Client: What chemical problem does this site pose? My target is a barstar (barnase inhibitor) domain-containing protein from Cytophagales.

Target sequence: MAANFILSTSEAALADRFPDHFVAHIDGSKARTLKQFYAEIADVLEFPAFGNNLDALNDALNDLQWLEDEKIVLYFTNTDQLVSQERDPKKMASILAILEATVEDWKWMADDEEDLADHKEFSVVFEKSPRIESLLAEEGIAFELVG

Starting minibinder: NSRREGLTPEEDRQISIGNKVRLIQHLLRKPRERGDTDLSLANELLSAMSDRDRAEVIRKLEEIAAQ

Modelled complex:
Amino acid sequence: MAANFILSTSEAALADRFPDHFVAHIDGSKARTLKQFYAEIADVLEFPAFGNNLDALNDALNDLQWLEDEKIVLYFTNTDQLVSQERDPKKMASILAILEATVEDWKWMADDEEDLADHKEFSVVFEKSPRIESLLAEEGIAFELVG
Amino acid sequence: NSRREGLTPEEDRQISIGNKVRLIQHLLRKPRERGDTDLSLANELLSAMSDRDRAEVIRKLEEIAAQ
């Protein structure tokens, strides 16, 4: 069973893994709160209209048709700071749950054949940090280590 | 352009319903020992819906579980 998330220790190894992909980069030092996270993800993935809530986030991530690229990597750096200023731990946990569900949904669409013209290859990569490892362990989310 | 562009309100609603059903199904399939946050998110999503949308989401989730 393949993990849905990737933890990276090497930008070179990551570039080798995703040579032709559109890389949407979120600097965790600019996404320390949920509000900042919404602003950053809407910017890097070019959301055309965004309601700044978890439901809207899920709708946008399951669409992506405004992007010309078929192969997309959402890449987080400075993950020790990512959504670190939210006191409610459920905020970050909810984001992780939605991202994992999104990766899984696009994988199932690829297996389901008929709508290949609308298909996206959507990958989520976190720069390895003690914070992100602890969060993934607490939520029971598997990852592949690259690098 | 969004896949929701040019849709009737009902077509747009059905896409949103489908997205919520798949997310909640994913959240509910996880083992219980790691699922407290996932259950909280599922409840939050269901609570935020209109009565009509929530009933439809619940019905679709029940159909999936019956298979």
């Amino acid at each position: 069973m393949a993990a849905n998330f990737i933890l990276s220790t090497s930008e070179a190894a990551l570039a080798d893994r995703f040579p032709d992909h559109f890389v949407a980069h979120i600097d965790g030092s600019k996404a320390r709160t949920l509000k900042q996270f919404y602003a950053e993800i809407a910017d890097v993935l070019e959301f055309p209209a965004f309601g700044n809530n978890l439901d809207a986030l899920n709708d946008a991530l399951n669409d992506l048709q405004w992007l010309e690229d078929e192969k997309i990597v959402l890449y987080f750096t400075n993950t020790d700071q990512l959504v670190s200023q939210e006191r409610d731990p459920k905020k970050m946990a909810s984001i992780l749950a939605i991202l994992e569900a999104t990766v899984e949904d696009w994988k199932w669409m690829a297996d389901d054949e008929e709508d290949l013209a609308d298909h996206k290859e959507f990958s989520v990569v976190f720069e390895k940090s003690p914070r992100i490892e602890s969060l993934l362990a607490e939520e029971g989310i598997a990852f592949e280590l690259v690098g | 352009n969004s896949r929701r562009e040019g849709l009737t309100p009902e077509e747009d609603r059905q896409i949103s319903i489908g997205n919520k059903v798949r997310l909640i199904q994913h959240l509910l399939r996880k083992p219980r020992e790691r699922g407290d946050t996932d259950l909280s998110l599922a409840n939050e999503l269901l609570s935020a819906m209109s009565d009509r949308d929530r009933a439809e989401v619940i019905r679709k989730l029940e159909e999936i579980a019956a298979q």

Consultant: A binder must cover a small nonpolar patch, including target Ala97, Ile98 and Ala101, while accommodating the carboxylates around it: Asp55, Asp59, Asp63, Glu100 and Asp105. Burying such groups without polar partners is costly. All structures and binding outcomes here are computed predictions, not measurements. Each mutant is compared with the template, the best design so far.

Client: Take p.Arg4Ile/p.Leu41Val. In the binder's opening loop, Arg4 forms a salt bridge with target Asp59, while Leu41 in helix 2 rests against target Ser94.

Consultant: Computed binding goes down. Val41 still meets Ser94, but Ile4 has no stable partner. Losing a positive charge near an acidic surface may be the cost, though the replacements are not separated.

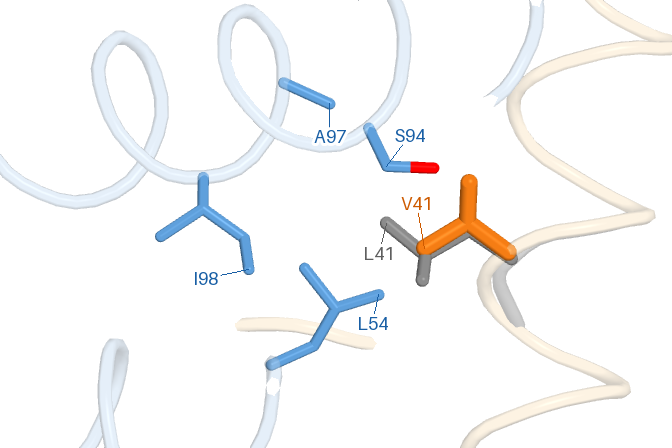
Replacement p.Leu41Val near target Leu54, Ser94, Ala97 and Ile98, with the old side chain gray, the new one orange and target residues blue. Each close-up shows one of several predicted models, with close polar atoms joined by dashes; the text follows the consensus of the predictions, so the two can differ.

Client: What about p.Ser2Asp/p.Arg34Thr? Loop residue Ser2 hydrogen-bonds to target Asp63. Arg34, in helix 1, pairs with target Glu100 and bonds to the backbone of Glu139 and Gly140.

Consultant: Predicted binding is about the same. Asp2 makes no lasting contact and Thr34 simply lies against Gly140, so those polar links appear dispensable here.

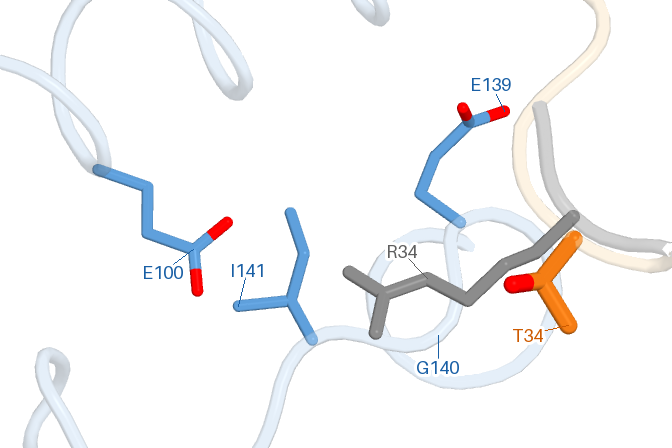
Replacement p.Arg34Thr beside target Glu100, Glu139 and Gly140.

Client: And p.Leu27Ile? This helix 1 leucine only grazes target Ala97.

Consultant: It is a better predicted binder and becomes the template. Ile27 has no persistent contact in this model, so local contacts do not explain the gain. Elsewhere, binder Ser40 gains a hydrogen bond to target Lys90, and binder Thr37 leaves target Ala93.

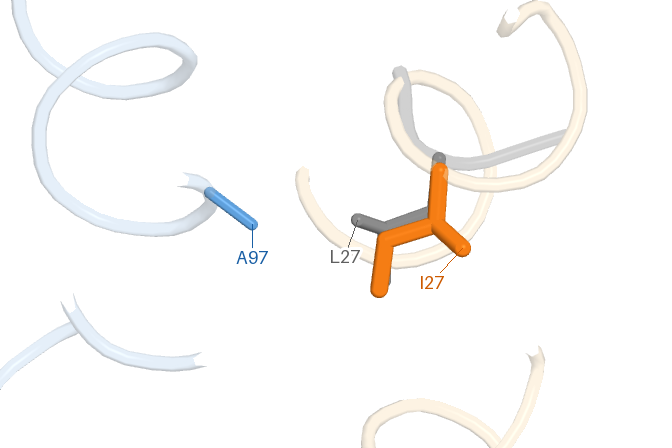
Replacement p.Leu27Ile beside target Ala97.

Client: In p.Pro31Leu/p.Asp36Ser, neither Pro31 in helix 1 nor Asp36 in the following loop starts with a steady target partner. What happens?

Consultant: Computed binding goes up, and both replacements carry forward. Neither new residue engages the target, but binder Arg34 gains hydrogen bonds to the backbone of target Glu138 and Glu139. Removing proline may regularize the helix, and removing aspartate may ease repulsion from the acidic target.

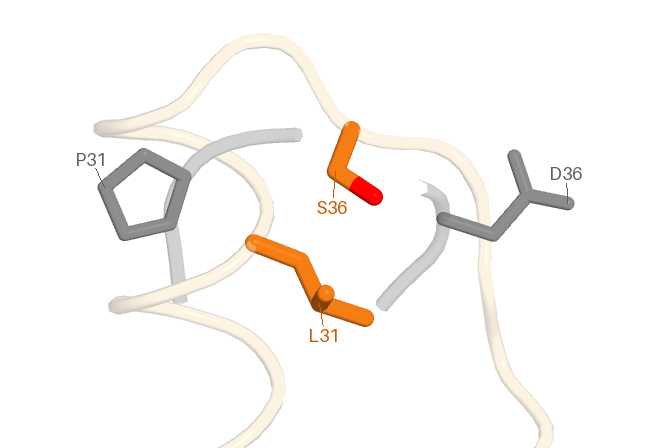
Replacements p.Pro31Leu/p.Asp36Ser, with no target residue close enough to draw.

Client: Consider p.Arg3Ser/p.Leu23Glu. Loop residue Arg3 hydrogen-bonds with target Asn62 and Asp63, and Leu23 in helix 1 sits against target Ile98.

Consultant: This mutant is a far poorer predicted binder, with no reliable placement on the target from which to read contacts. Forcing a carboxylate against nonpolar Ile98 is a plausible cause, although losing Arg3 could contribute.

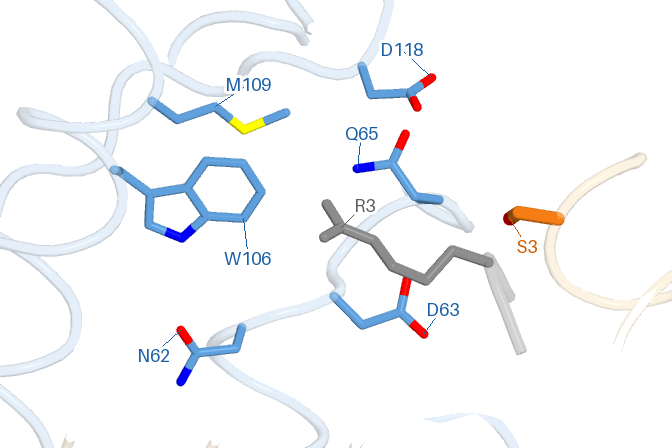
Replacement p.Arg3Ser, overlaid on the earlier design's pose, near target Asn62, Asp63, Gln65 and Trp106.

Client: How does p.His26Phe/p.Ile27Leu fare? In helix 1, His26 hydrogen-bonds to target Glu100 and touches Ala101, while Ile27 now leans on target Ala97.

Consultant: There is little change in computed binding. The binder shifts, with Phe26 covering target Glu100, Ala101 and Glu104, and Leu27 just brushing Ala97. Helix 1 gains salt bridges as the opening loop loses contacts. Another flat ring may substitute for histidine, or the two effects may cancel.

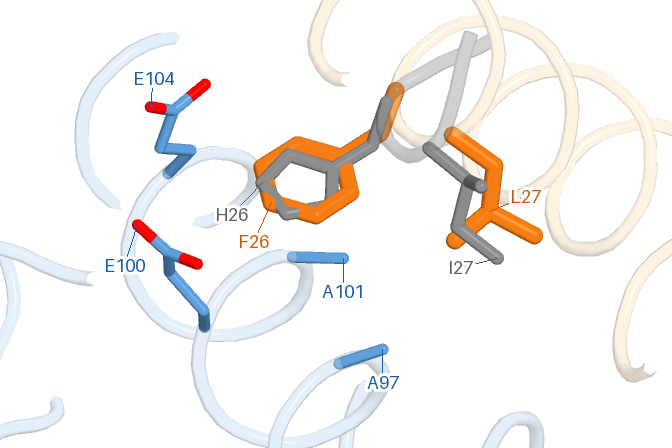
Replacements p.His26Phe/p.Ile27Leu against target Ala97, Glu100, Ala101 and Glu104.

Client: What does p.Arg4Lys do alone, given the arginine's salt bridge to target Asp59?

Consultant: Computed binding holds level. Lys4 only skims target Asp118, and binder Ser2 and Arg3 lose their hydrogen bonds. That suggests positive charge here matters more than the particular bridge.

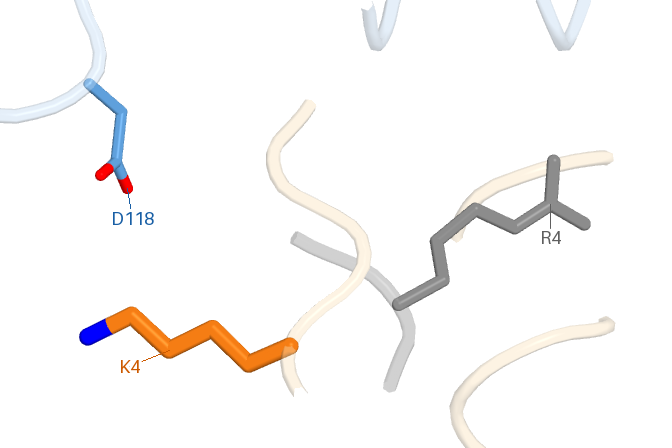
Replacement p.Arg4Lys near target Asp118, with the old binder overlaid on the new pose.

Client: And p.Lys30Arg? This helix 1 lysine pairs with target Glu100 and bonds to the backbone of Gly140.

Consultant: The mutant is a comparable predicted binder. Arg30 keeps the salt bridge without the backbone bond, so either cation seems to serve Glu100.

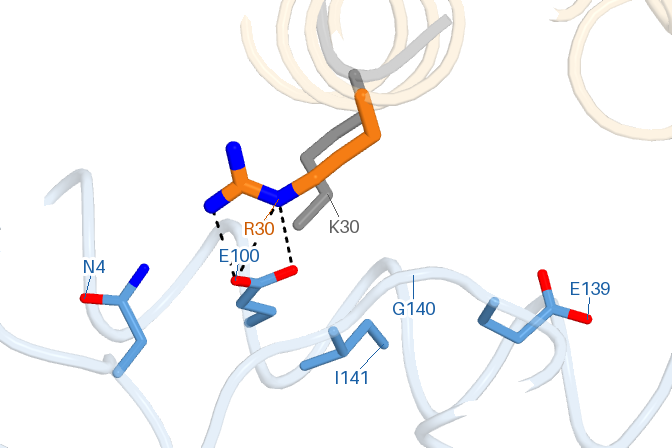
Replacement p.Lys30Arg near target Glu100, Glu139 and Gly140.

Client: Lys20, also in helix 1, barely reaches target Asp55 and Asn58. What follows from p.Lys20Ile?

Consultant: No appreciable change in computed binding. Ile20 settles against Asp55, while contacts elsewhere are both gained and lost. The lysine's charge apparently adds little, despite its acidic neighbor.

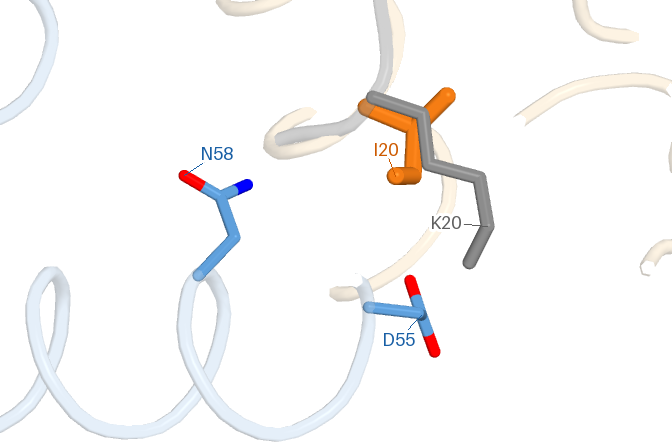
Replacement p.Lys20Ile beside target Asp55 and Asn58.

Client: What about p.His26Val, replacing the ring that bonds to target Glu100 and lies over it and Ala101?

Consultant: Computed binding goes down sharply. Val26 retains only Ala101, and the opening loop loses contacts, although binder Leu45 gains some. Since phenylalanine is tolerated alongside p.Ile27Leu, valine's shorter reach or weaker helix preference seems a likelier cause than the missing hydrogen bond.

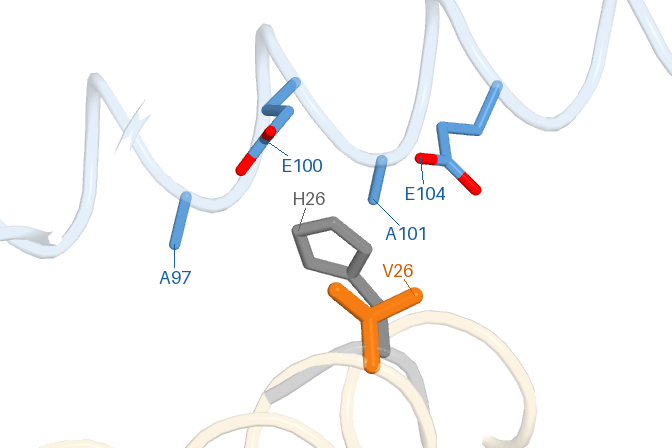
Replacement p.His26Val near target Ala97, Glu100, Ala101 and Glu104.

Client: Consider p.Asn1His/p.Arg3Lys. Asn1 shares a backbone-to-backbone hydrogen bond with target Trp66, and Arg3 holds target Asn62 and Asp63.

Consultant: Predicted binding stays much as it is. His1 rests on Trp66, and Lys3 makes only glancing contact with target Gln65. The original hydrogen bonds look nonessential.

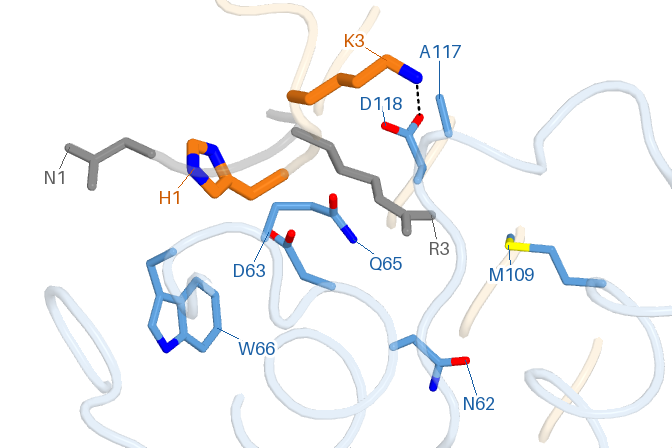
Replacements p.Asn1His/p.Arg3Lys near target Asn62, Asp63, Gln65 and Trp66.

Client: And p.Asn1Val/p.Arg3Lys, starting from those same contacts with target Trp66, Asn62 and Asp63?

Consultant: Again, computed binding hardly moves. Val1 has no regular partner, Lys3 grazes Asp63, and binder Arg4 loses its bridge to target Asp59. The loop keeps its positive charges, which may suffice.

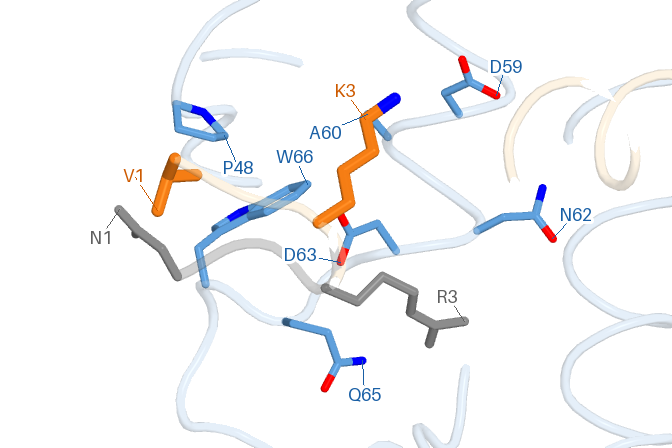
Replacements p.Asn1Val/p.Arg3Lys near target Asp59, Asn62, Asp63 and Trp66.

Client: In p.Arg4Asn/p.Ser16Gln, both original residues engage target Asp59, Arg4 by a salt bridge and Ser16, from helix 1, by a hydrogen bond. What results?

Consultant: A poorer predicted binder. Asn4 disengages and Gln16 scarcely meets Asp59. New salt bridges, including one from binder Lys20 to Asp59, apparently cannot compensate for losing both original partners.

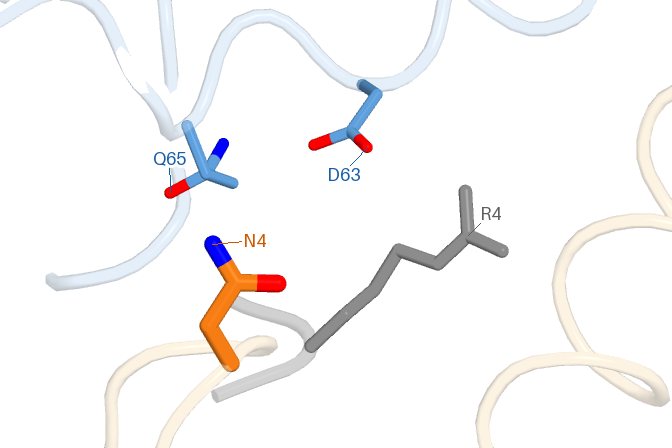
Replacement p.Arg4Asn near target Asp63 and Gln65, with the old binder overlaid on the new pose.

Client: Suppose those two partners of target Asp59 become nonpolar, in p.Arg4Met/p.Ser16Ala.

Consultant: Computed binding goes down here too. The binder repositions, with Met4 against target Gln65 and Ala16 barely reaching Asp59. Neither side chain offers a carboxylate a charge or hydrogen bond, which probably matters, though their shares are unresolved.

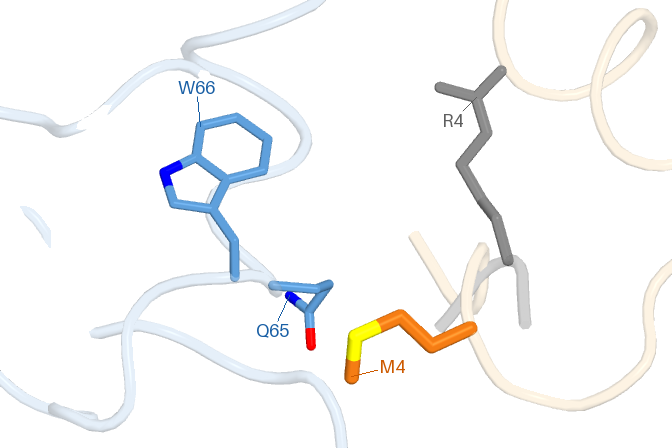
Replacement p.Arg4Met near target Gln65 and Trp66, with the old binder overlaid on the new pose.

Client: What of p.Asn1Met/p.Glu33Ala? Asn1 has its backbone bond to target Trp66, while Glu33 in helix 1 has no consistent contact.

Consultant: Mutant and template are similar predicted binders. Met1 brushes target Gln65 and Trp66, and Ala33 stays clear, suggesting neither original side chain is needed here.

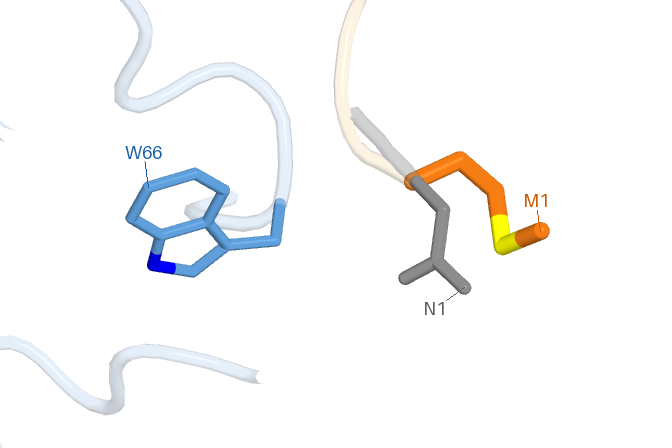
Replacement p.Asn1Met beside target Trp66.

Client: And p.Ser16Ala/p.Arg34Met? Ser16 bonds to target Asp59, and Arg34 to the backbone of target Glu138 and Glu139.

Consultant: That is a poorer predicted binder. Those bonds vanish, leaving faint contacts from Ala16 to Asp59 and Met34 to Glu138. Threonine is tolerated at position 34 in the starting design, so suspicion leans toward Ser16, but no mutant changes it alone.

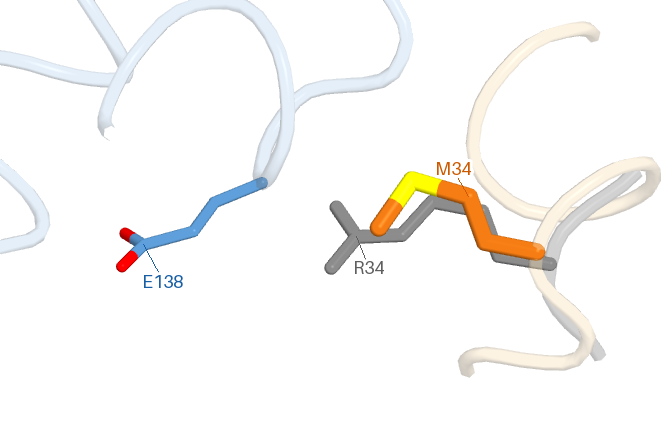
Replacement p.Arg34Met near target Glu138, with the old binder overlaid on the new pose.

Client: How about p.Lys20Ser/p.Met49Ile? Lys20 skims target Asp55 and Asn58, and Met49, in the loop after helix 2, has no settled contact.

Consultant: Computed binding goes up, making this the template. Ser20 hydrogen-bonds to Asp55, which Ile49 lightly touches. Binder Leu45 now meets target Ser94 and Ile98, and binder Ala48 meets target Leu54. The pair may let helix 2 seat more closely, though neither earns the credit alone.

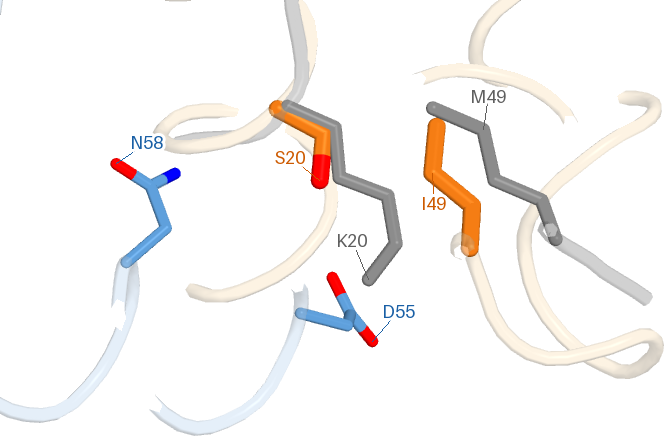
Replacements p.Lys20Ser/p.Met49Ile near target Asp55 and Asn58.

Client: Take p.Glu33Leu/p.Glu44Asn. Glu33 now grazes target Met1. Glu44, in helix 2, lies against target Lys90 and pairs with Lys91, close to the like-charged Asp88.

Consultant: Computed binding drops steeply. Leu33 makes no stable contact. Asn44 keeps Lys90 and bonds to target Ser94, but the Lys91 bridge disappears, as do some opening-loop contacts. With alanine tolerated at position 33 earlier, losing Glu44's charge is the likelier explanation.

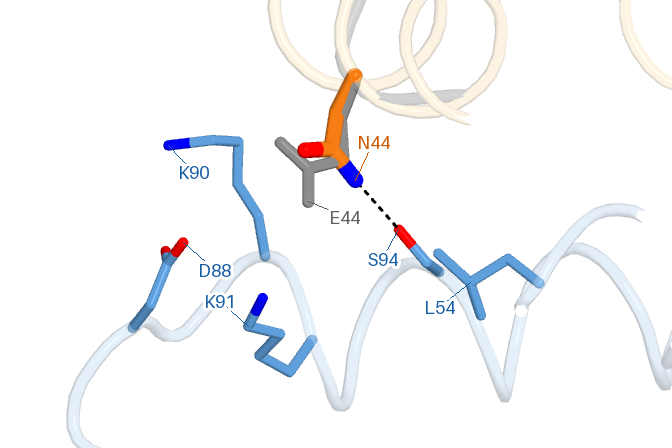
Replacement p.Glu44Asn among target Asp88, Lys90, Lys91 and Ser94.

Client: And p.Asn1Val/p.Ile49Met? Asn1 bonds to the backbone of target Trp66, and Ile49 just reaches target Asp55.

Consultant: The mutant is a much poorer predicted binder. Neither new residue holds the target, and binder Ser2 and Arg3 lose hydrogen bonds. Val1 is tolerated in an earlier pairing, hinting that Ile49 matters alongside Ser20, but its light contact does not explain so large a loss.

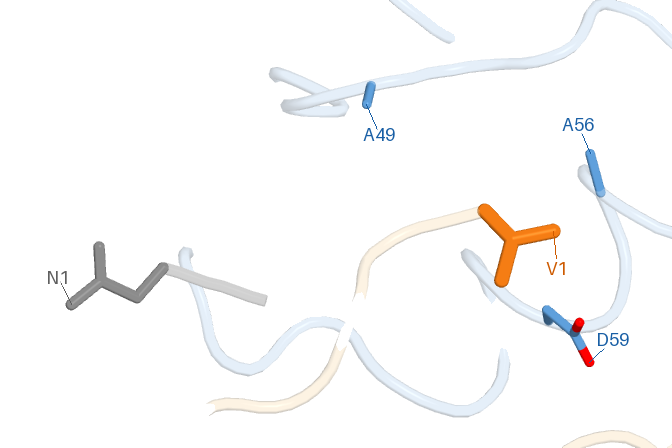
Replacement p.Asn1Val with target Ala49, Ala56 and Asp59, the old binder overlaid on the new pose.

Client: Which design comes out best overall?

Consultant: The one carrying p.Lys20Ser/p.Leu27Ile/p.Pro31Leu/p.Asp36Ser/p.Met49Ile. It is a far better predicted binder than the start, with a confidently modelled interface.

Its sequence: NSRREGLTPEEDRQISIGNSVRLIQHILRKLRERGSTDLSLANELLSAISDRDRAEVIRKLEEIAAQ

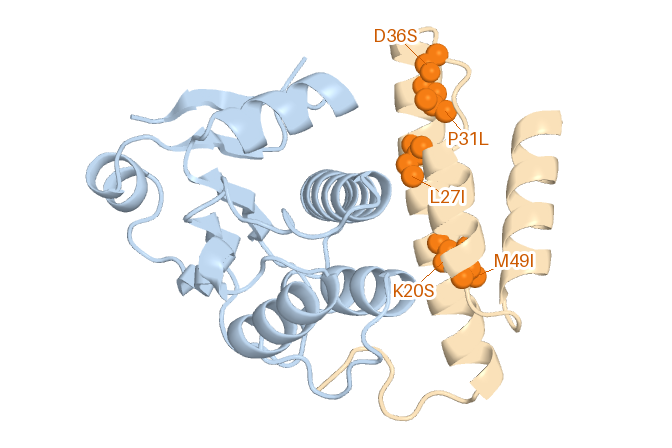
The final complex, with the target pale blue, the binder pale orange and side chains that differ from the start as orange spheres.

Client: So what does this target want from a binder?

Consultant: The predictions favor a nonpolar center, with binder Leu23 and Leu45 on target Ile98, Ile27 by target Ala97, and a ring at position 26 over target Glu100 and Ala101. Around it, they favor partners for the acids: small hydrogen-bond donors at binder positions 16 and 20 for target Asp59 and Asp55, and cations at 4 and 30. Binder Asn19, Arg22 and Arg29 also meet carboxylates, though no mutant tests them. Opposite target Lys91 the preference appears to reverse, favoring acidic Glu44.

The predictions also favor keeping binder Leu31, Ser36 and Ile49, despite little direct contact. They argue against valine at 26 and, less certainly because those replacements come in pairs, against an acid at 23, uncharged residues at 4 or 44, and giving up serine at 16.